The target is a DNA-binding transcriptional regulator of the MarR family, from Actinomycetes, and the sequence used here may be just one domain of it. The site combines a proline-rich loop, the start of the helix that follows it, and the face of a neighboring helix.

Target sequence: MRQDEKPVSGPAPTGADPLVRLADAVLHVERKLRAYPLQDPAVAPLSPLECLVLLHIDANPGVAPSGLASGLSLTSSNASTALRGLIAKGQIERRPDPADRRAARLHLTEEAARSVGIVRGMYRDLLGSLDLPAEDVLTTVRTLQAIDTALSDPARS

The binder is a 77-residue miniprotein that meets this site with two helices.

Starting sequence: SKKVREAIEAVLFVTQMIEDYEKQYVNYTKYLKKNPGNEQAQKNLEIFKMALKEYSEDREKHKKELIEAIEEALKEQ

This is the structural model for those sequences.
């Protein structure tokens, strides 16, 4: 005769909703990924947010400061604070916009591009060590990019 | 008010930057204790010191702006 199995209690919290569980999972994973690469002394002295700013500019070379602020959901004041610090640390160059000389376009310096390359390699090694199915990874990326795009749309704000 | 909310957000943002930098400063200090000849880590430690000073000054500026925004909002009552 089979032993009596202990009754399985379902999830107690209202977070059983798959959409809420998705948000919770993203927040927990983001916190761990943010902290991971910043302990390497070969990487420039960057806060987790500054690292995110550099990764964003690397993916969007020539982005304007307003585009950076909206893309990362920063106020214009907070974006200016982060940019001032990164420019002073030699990580970002401001170049004039050829179409509007009052506007600036943001580019990584060679030092920052090298640091971003190291950070991305650390993510590749970390996540690669988990042996996740490639199809699941690709599906996850598509879903997260769709969410990010939709939440960045000014019409939804 | 919107002005008060924005001022709070600015104070919180800079506070988080300071906390992150303090953690990294401790980590670099520990690393240098084990690796005293690493010139890049020494340069990074100096940059962390300067960044902490600048963000601390920014936080005080934003705190003053927050107080001013609260006082302005109360006068509009």
């Amino acid at each position: 005769m089979r032993q009596d199995e202990k009754p399985v209690s379902g999830p107690a919290p209202t977070g059983a909703d798959p959409l809420v569980r998705l948000a919770d999972a993203v927040l927990h994973v983001e916190r761990k990924l943010r902290a991971y690469p910043l302990q390497d002394p070969a990487v420039a002295p960057l806060s987790p947010l500054e690292c995110l700013v550099l990764l964003h500019i690397d993916a969007n070379p020539g982005v304007a400061p307003s585009g950076l602020a909206s893309g990362l959901s920063l106020t214009s004041s907070n974006a200016s604070t982060a940019l001032r610090g990164l420019i002073a640390k030699g990580q970002i160059e401001r170049r004039p916009d050829p179409a509007d000389r009052r506007a600036a376009r943001l580019h990584l310096t060679e030092e920052a591009a090298r640091s971003v390359g190291i950070v991305r390699g650390m993510y590749r090694d970390l996540l690669g060590s988990l042996d996740l199915p490639a199809e699941d990874v690709l599906t996850t990326v598509r879903t997260l990019q769709a969410i990010d795009t939709a939440l960045s749309d000014p019409a939804r704000s | 008010s919107k002005k008060v909310r924005e001022a709070i957000e600015a104070v919180l943002f800079v506070t988080q930057m300071i906390e992150d930098y303090e953690k990294q400063y401790v980590n670099y200090t520990k690393y240098l204790k084990k690796n005293p000849g690493n010139e890049q880590a020494q340069k990074n430690l100096e940059i962390f010191k300067m960044a902490l000073k600048e963000y601390s000054e920014d936080r005080e500026k934003h705190k003053k702006e927050l107080i001013e925004a609260i006082e302005e909002a109360l006068k509009e009552q």

All the structures and binding outcomes here are computed, and none has been measured. Each mutant is built on the current lead, meaning the best design so far, and is compared with it.

With tryptophan in place of Ile47, the binder likely ranks below the starting design. Ile47, on the binder's second helix, rests against the target's Pro45 and Lys89. The much larger indole may not fit between them, though the mutant has no reliable modelled pose to confirm this.

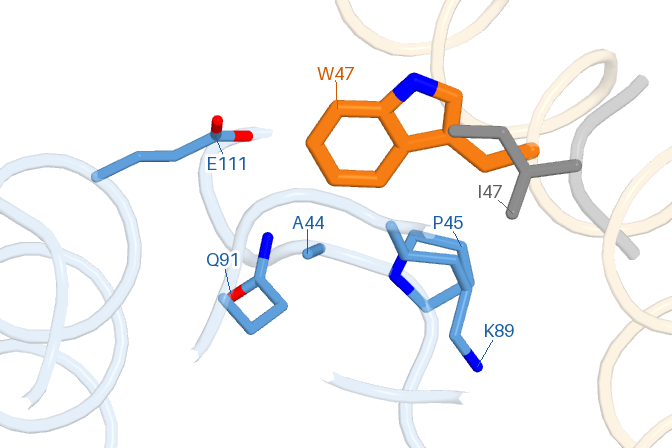
Tryptophan (orange) in place of the binder's Ile47 (gray), with target residues including Pro45 and Lys89 in blue. Dashes in these pictures mark polar contacts in a single prediction; the text goes by what most predictions agree on, which may be fewer bonds.

Aspartate in place of Phe13 is predicted to destabilize the complex severely. This phenylalanine, on the binder's first helix, lies against the target's Leu49, Asn78 and Thr81. The mutant cannot be placed with confidence, but a plausible cost is holding a negative charge against a patch with no positive partner for it.

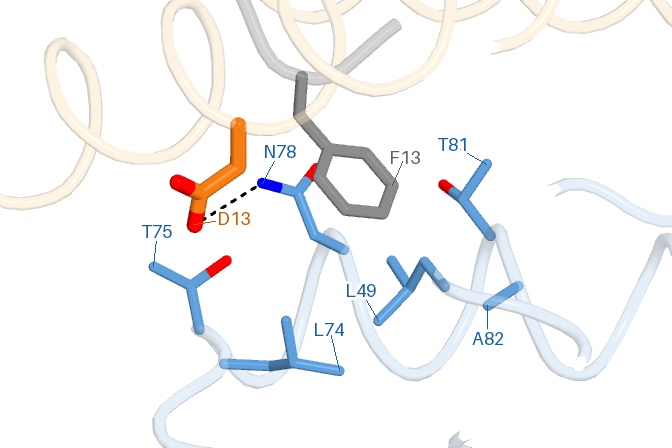
Aspartate in place of the binder's Phe13, near the target's Leu49, Asn78 and Thr81.

If the binder is given leucine in place of both Phe13 and Gln24, it is predicted to bind worse. The ring at position 13 goes, and so does a first-helix amide that touches the target's Leu38 and hydrogen-bonds to the backbone of its Leu46. Leucine's side chain cannot make that bond, but with two mutations and no dependable pose, neither can be singled out.

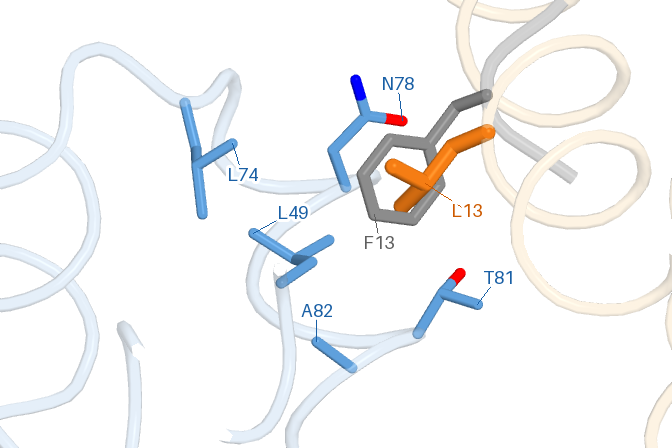
Leucine in place of the binder's Phe13, with the target's Leu49, Asn78 and Thr81.

For the binder carrying glutamate in place of Phe13, the predicted association is less favorable than for the current lead. Again the model cannot settle on a pose. The penalty is smaller than with aspartate, perhaps because the longer side chain can carry its charge farther from the target's Leu49 and toward water.

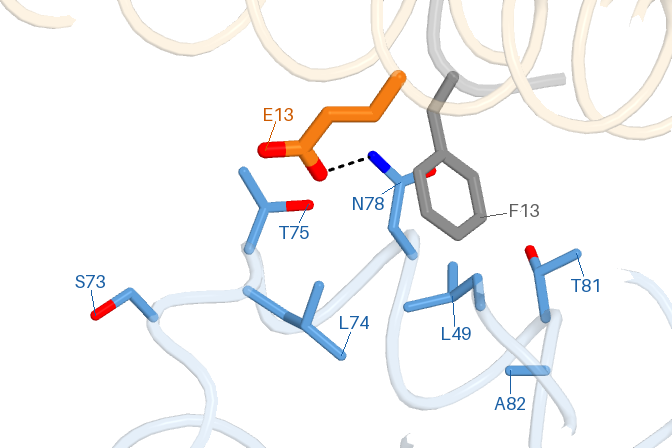
Glutamate in place of the binder's Phe13, beside the target's Leu49, Asn78 and Thr81.

Carrying valine in place of Tyr31, the binder is predicted to bind much like the current lead. Both side chains reach from the first helix to the target's Pro41, which suggests that a small nonpolar group is enough there. New contacts elsewhere, including the binder's Met17 with the target's Ala82, bring no clear benefit, and Tyr31 stays.

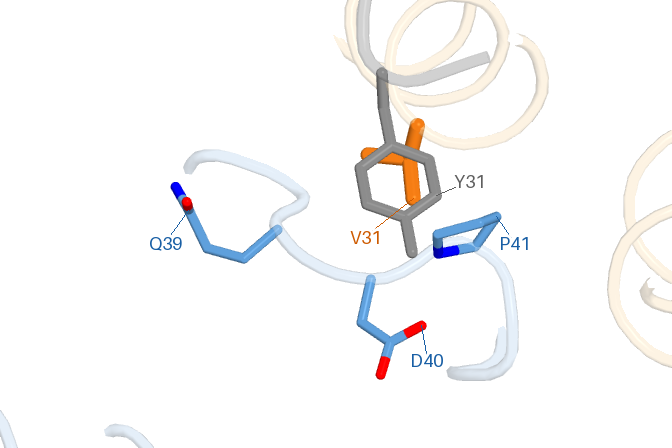
Valine in place of the binder's Tyr31, with the target's Gln39, Asp40 and Pro41.

With isoleucine in place of Asp20, the binder is expected to bind less tightly. Asp20 sits on the first helix against the target's Pro48, at the start of a target helix. Helix amino ends often favor a nearby negative charge, which could explain the preference, but the mutant's pose is too uncertain to tell.

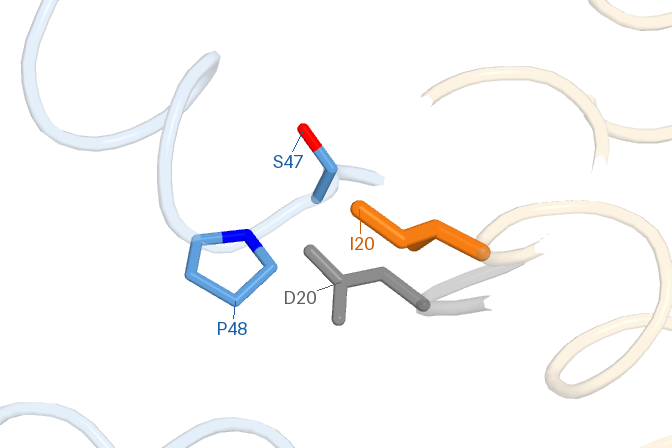
Isoleucine in place of the binder's Asp20, next to the target's Ser47 and Pro48.

With threonine in place of Phe48, the binder likely ranks far above the current lead. The phenylalanine on the second helix presses on the target's Pro45, whereas threonine only grazes it. The binder's Tyr21 and Gln24 now settle onto that proline, and its Asp20 reaches the target's Ser47.

Some contacts go, including the hydrogen bond from the binder's Tyr28 to the backbone of the target's Val43. A reasonable reading is that the bulky ring keeps the first helix from seating well on the loop, so a smaller residue helps its neighbors. This mutant becomes the current lead.

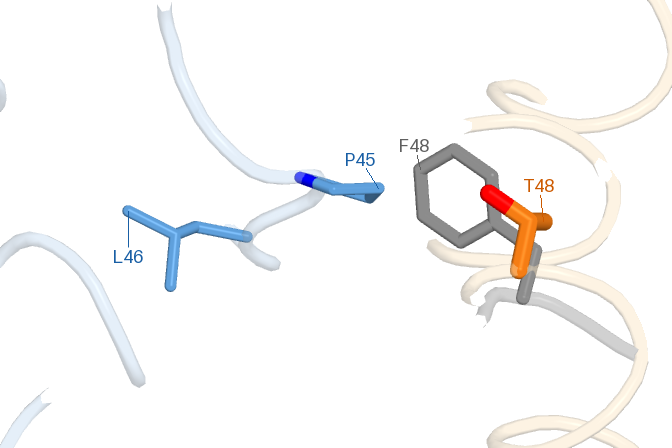
Threonine in place of the binder's Phe48, with the target's Pro45 and Leu46.

Leucine in place of Glu54 leaves the predicted stability of the complex about the same. The glutamate, on the second helix, has no lasting contact with the target, while leucine lies against the target's Arg84 and Gly85. The binder's Met50 and Tyr55 gain contacts too. The extra packing does not translate into a better result, and the mutation is dropped.

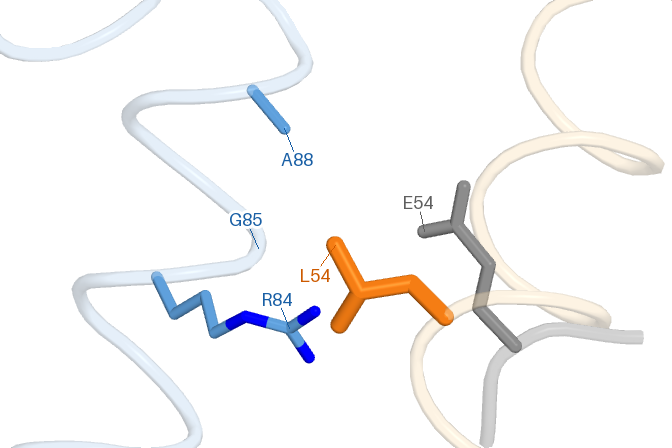
Leucine in place of the binder's Glu54, near the target's Arg84, Gly85 and Ala88.

If the binder is given leucine in place of Asn38, it is expected to bind no differently. This position is in the loop between the binder's helices, and either residue only brushes the target's Pro41. It is probably too peripheral for a greasier side chain to matter.

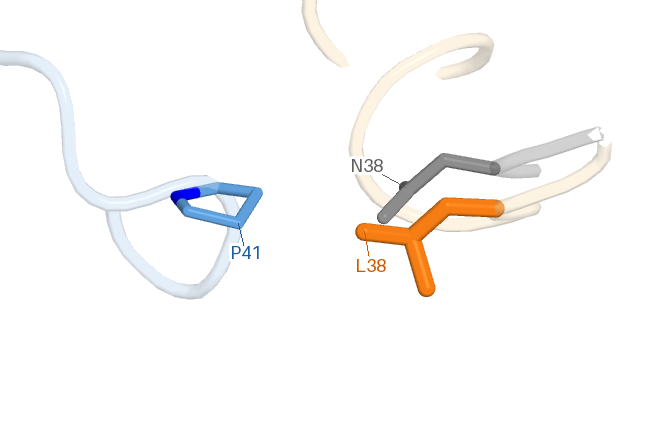
Leucine in place of the binder's Asn38, with the target's Pro41.

For the binder carrying tyrosine in place of Phe13, the modelled association is disfavored relative to the current lead. Tyrosine keeps the contacts with the target's Leu49, Asn78 and Thr81, and the binder's Glu9 even gains a backbone hydrogen bond with that asparagine. These contacts do not explain the loss, though partly burying the hydroxyl may carry a cost.

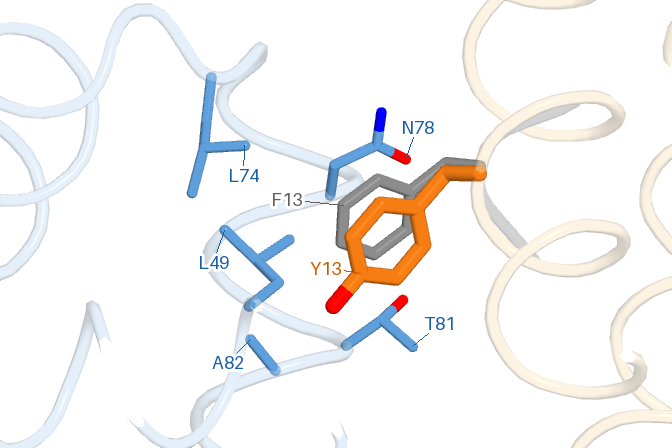
Tyrosine in place of the binder's Phe13, among the target's Leu49, Asn78 and Thr81.

Carrying tyrosine in place of Phe13 together with aspartate in place of Glu54, the binder is predicted to bind worse than the current lead. The tyrosine touches the same target residues as before, and neither acid at position 54 holds a steady contact. Since tyrosine alone is unfavorable, it could account for the result, and aspartate does not rescue it.

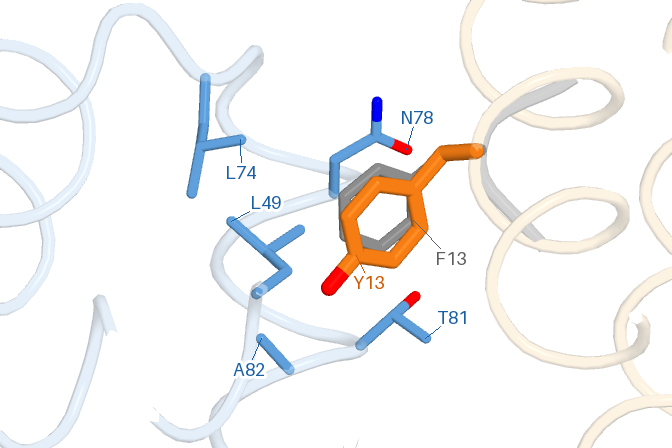
Tyrosine in place of the binder's Phe13 in the double mutant, with the target's Leu49, Asn78 and Thr81.

With leucine in place of Phe13 and tryptophan in place of Tyr21, the binder is expected to bind far less tightly. Tyr21, on the first helix, hydrogen-bonds to the target's Glu50, Lys89 and the backbone of Pro45. Tryptophan is larger and has no hydroxyl, so it probably cannot sustain that network. No trustworthy pose emerges, however, and the leucine may share the blame.

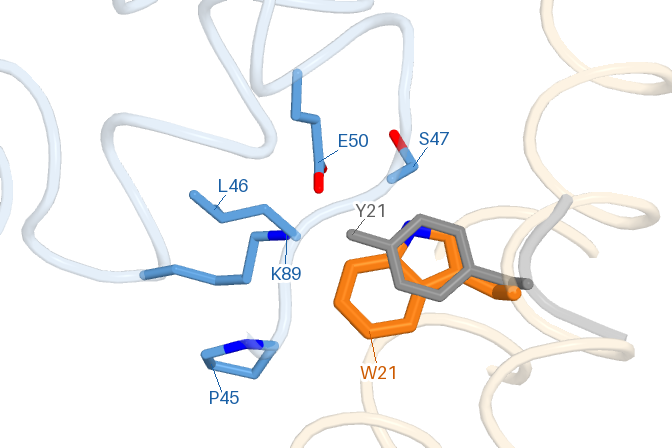
Tryptophan in place of the binder's Tyr21, near the target's Pro45, Glu50 and Lys89.

With methionine in place of Glu54 and phenylalanine in place of His62, the binder likely ranks above the current lead. Both lie on the second helix. Methionine reaches the target's Ala88, where glutamate had no steady partner. Phenylalanine only skims the target's Thr81, much as histidine skimmed Ser77 and Thr81.

The binder's Met50 and Tyr55 also pick up the target's Lys89 and Gly85, respectively, but they do the same in the Leu54 mutant without benefit. The source of the gain is therefore unclear, and both mutations pass into the new lead.

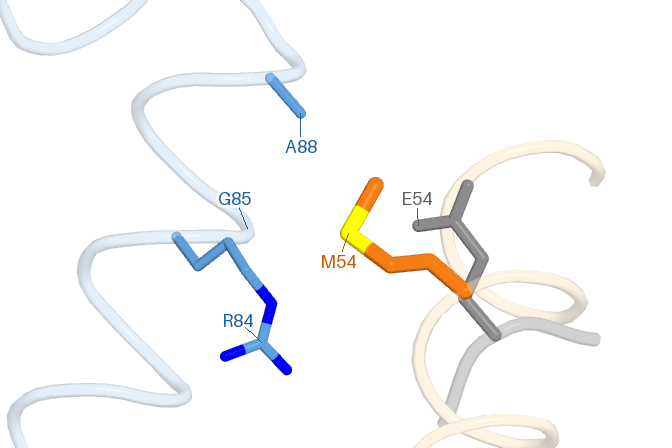
Methionine in place of the binder's Glu54, with the target's Arg84, Gly85 and Ala88.

Methionine in place of Ala51 is predicted to stabilize the complex. From the second helix, alanine scarcely reaches the target's Lys89, while methionine lies against both Gly85 and Lys89. Glycine leaves a hollow on a helix surface, and a long, flexible nonpolar side chain plausibly fills it, taking over from the binder's Tyr55. The binder's Met50 shifts to the target's Ala88, and its Tyr28 regains the hydrogen bond to the target's Val43 backbone. Met51 is carried forward.

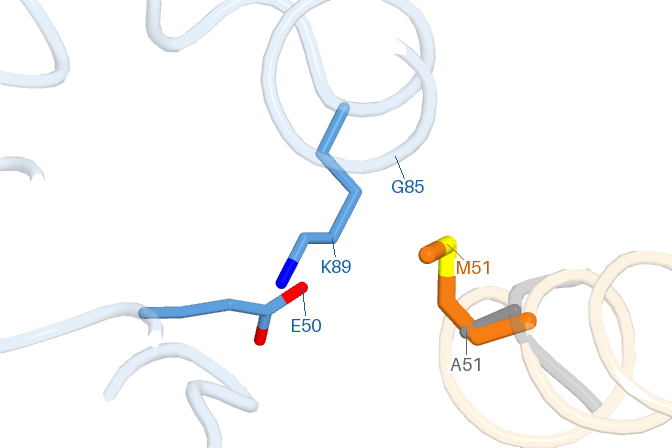
Methionine in place of the binder's Ala51, beside the target's Glu50, Gly85 and Lys89.

If the binder is given phenylalanine in place of Gln24, it is predicted to bind about as well as the current lead. Glutamine touches the target's Pro45 and hydrogen-bonds to the backbone of Leu46. The ring gives up that bond and spreads over the target's Leu38, Pro45, Leu46 and Ser47, while the binder's Met17 and Asp20 lose some packing. Gains and losses seem to cancel, and Gln24 stays.

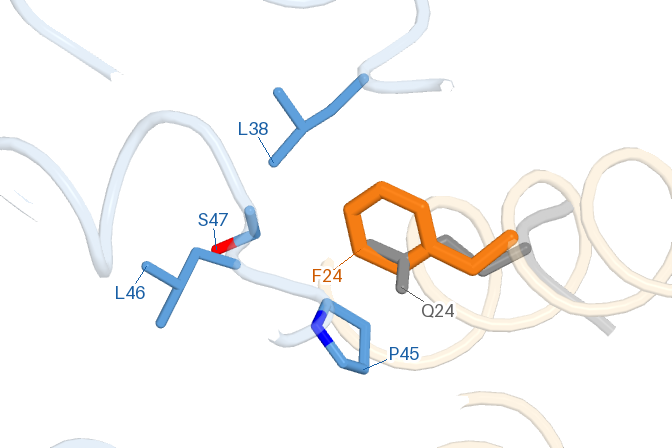
Phenylalanine in place of the binder's Gln24, with the target's Leu38, Pro45, Leu46 and Ser47.

For the binder carrying asparagine in place of Phe13, the predicted association is on par with the current lead. In this lead the ring covers the target's Leu49, Asn78, Thr81 and Ala82. Asparagine keeps only Asn78, but the binder's Met17 takes up Ala82 and its Tyr21 meets the target's Leu46. The ring thus appears dispensable in this background, and the earlier acids may suffer more from their charge than their size. Phe13 is retained.

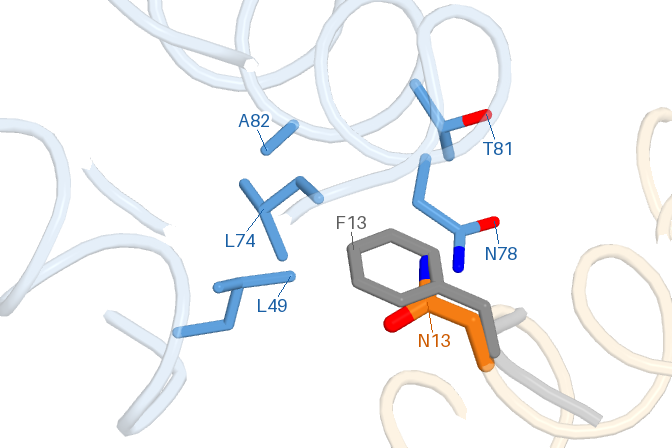
Asparagine in place of the binder's Phe13, near the target's Leu49, Asn78, Thr81 and Ala82.

Carrying tyrosine in place of Gln40, the binder is modelled to bind like the current lead. Glutamine, early in the second helix, hardly meets the target's Ala42, whereas tyrosine rests on both Pro41 and Ala42. Meanwhile the binder's Tyr31 loses that proline and its Tyr28 loses the bond to the target's Val43, although its Tyr55 gains one to the target's Thr81 backbone. This looks like an even trade, and the lead is unchanged.

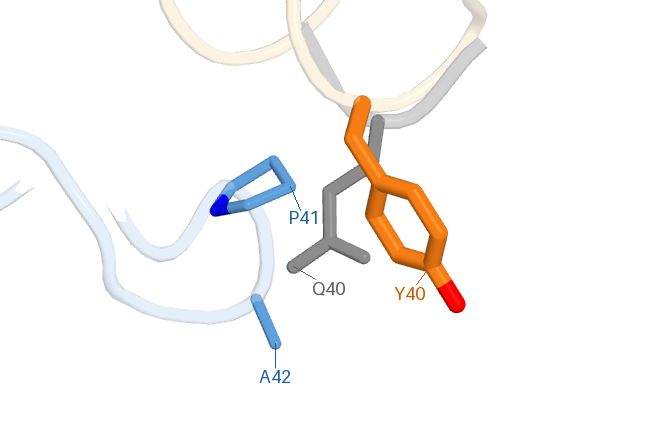
Tyrosine in place of the binder's Gln40, with the target's Pro41 and Ala42.

With arginine in place of Tyr21, the binder is expected to bind much less tightly. Arginine forms a salt bridge with the target's Glu50, but loses tyrosine's packing and its hydrogen bonds to the target's Lys89 and Pro45 backbone. Nearby, the binder's Met17, Asp20 and Gln24 lose contacts as well. A charge pair seems a poor substitute for a ring whose hydroxyl can both donate and accept hydrogen bonds, and the lysine may also repel the new charge.

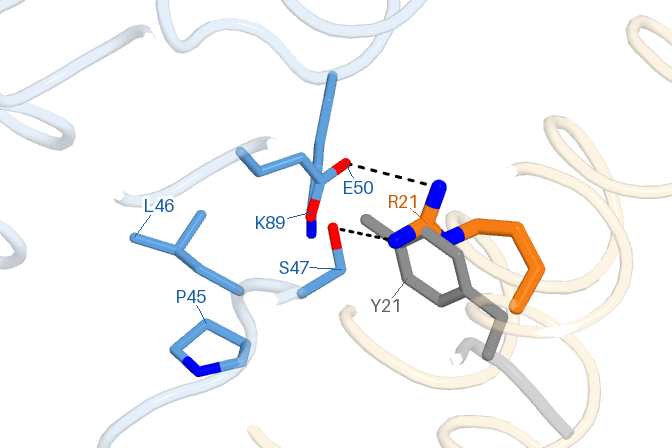
Arginine in place of the binder's Tyr21, beside the target's Pro45, Glu50 and Lys89.

Serine in place of Met54 leaves the computed stability of the complex essentially unchanged. Methionine lies across the target's Arg84, Gly85 and Ala88, while serine makes no lasting contact, and the binder's Met50 also lets go of Ala88. Packing at position 54 therefore seems to add little, at least with Met51 present. The current lead keeps Met54.

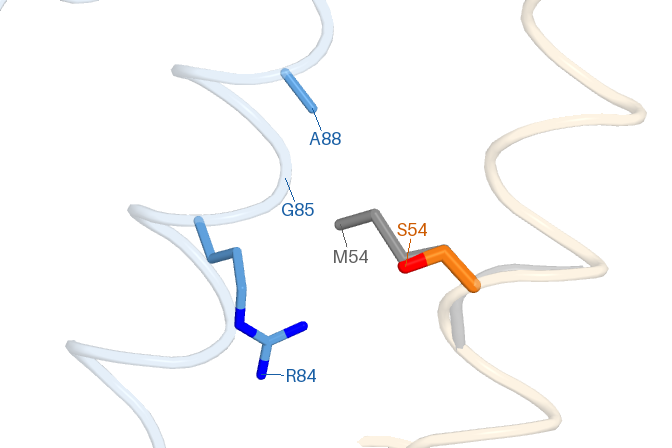
Serine in place of the binder's Met54, with the target's Arg84, Gly85 and Ala88.

The best design overall has threonine in place of Phe48, methionine in place of both Ala51 and Glu54, and phenylalanine in place of His62. It is predicted to bind far better than the start, and its interface is modelled with confidence.

Final sequence: SKKVREAIEAVLFVTQMIEDYEKQYVNYTKYLKKNPGNEQAQKNLEITKMMLKMYSEDREKFKKELIEAIEEALKEQ

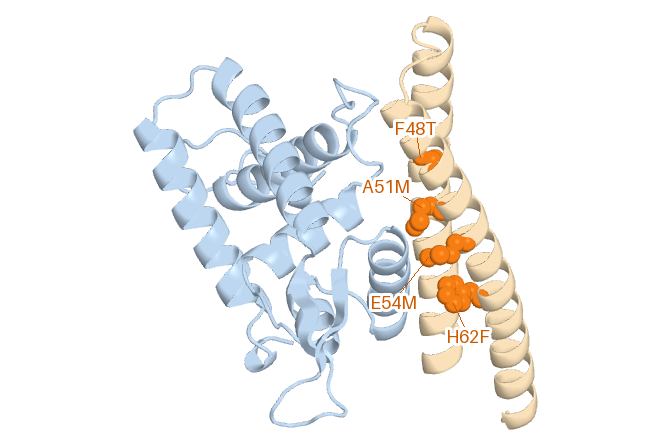
The whole final complex, with the target in pale blue, the binder in pale orange and the side chains that differ from the start as orange spheres.

Against this target, the predictions favor a binder that closes around the target's Pro45 and satisfies the polar groups nearby. The binder's Tyr21 appears central, with its ring on that proline and hydrogen bonds to the loop backbone and the target's Glu50 and Lys89. The binder's Gln24, Tyr28 and Asn44 also bond to the loop backbone, although phenylalanine does about as well at 24. Its Tyr55 and Asp58 pair with the target's Glu50 and Arg84, but no mutant tests them.

On the binder's second helix, the predictions favor a small threonine over phenylalanine at 48, and a long methionine over alanine at 51, opposite the target's Gly85. Met54 and Phe62 are predicted to help when introduced together, though serine can later stand in at 54. Positions 31, 38 and 40 tolerate the mutations tried without rewarding them. Position 13 takes phenylalanine or, in the final background, a neutral asparagine.

The predicted choices to avoid in the binder are an acid or tyrosine at 13, isoleucine in place of Asp20, tryptophan in place of Ile47, and giving up the tyrosine at 21, even in exchange for a salt bridge.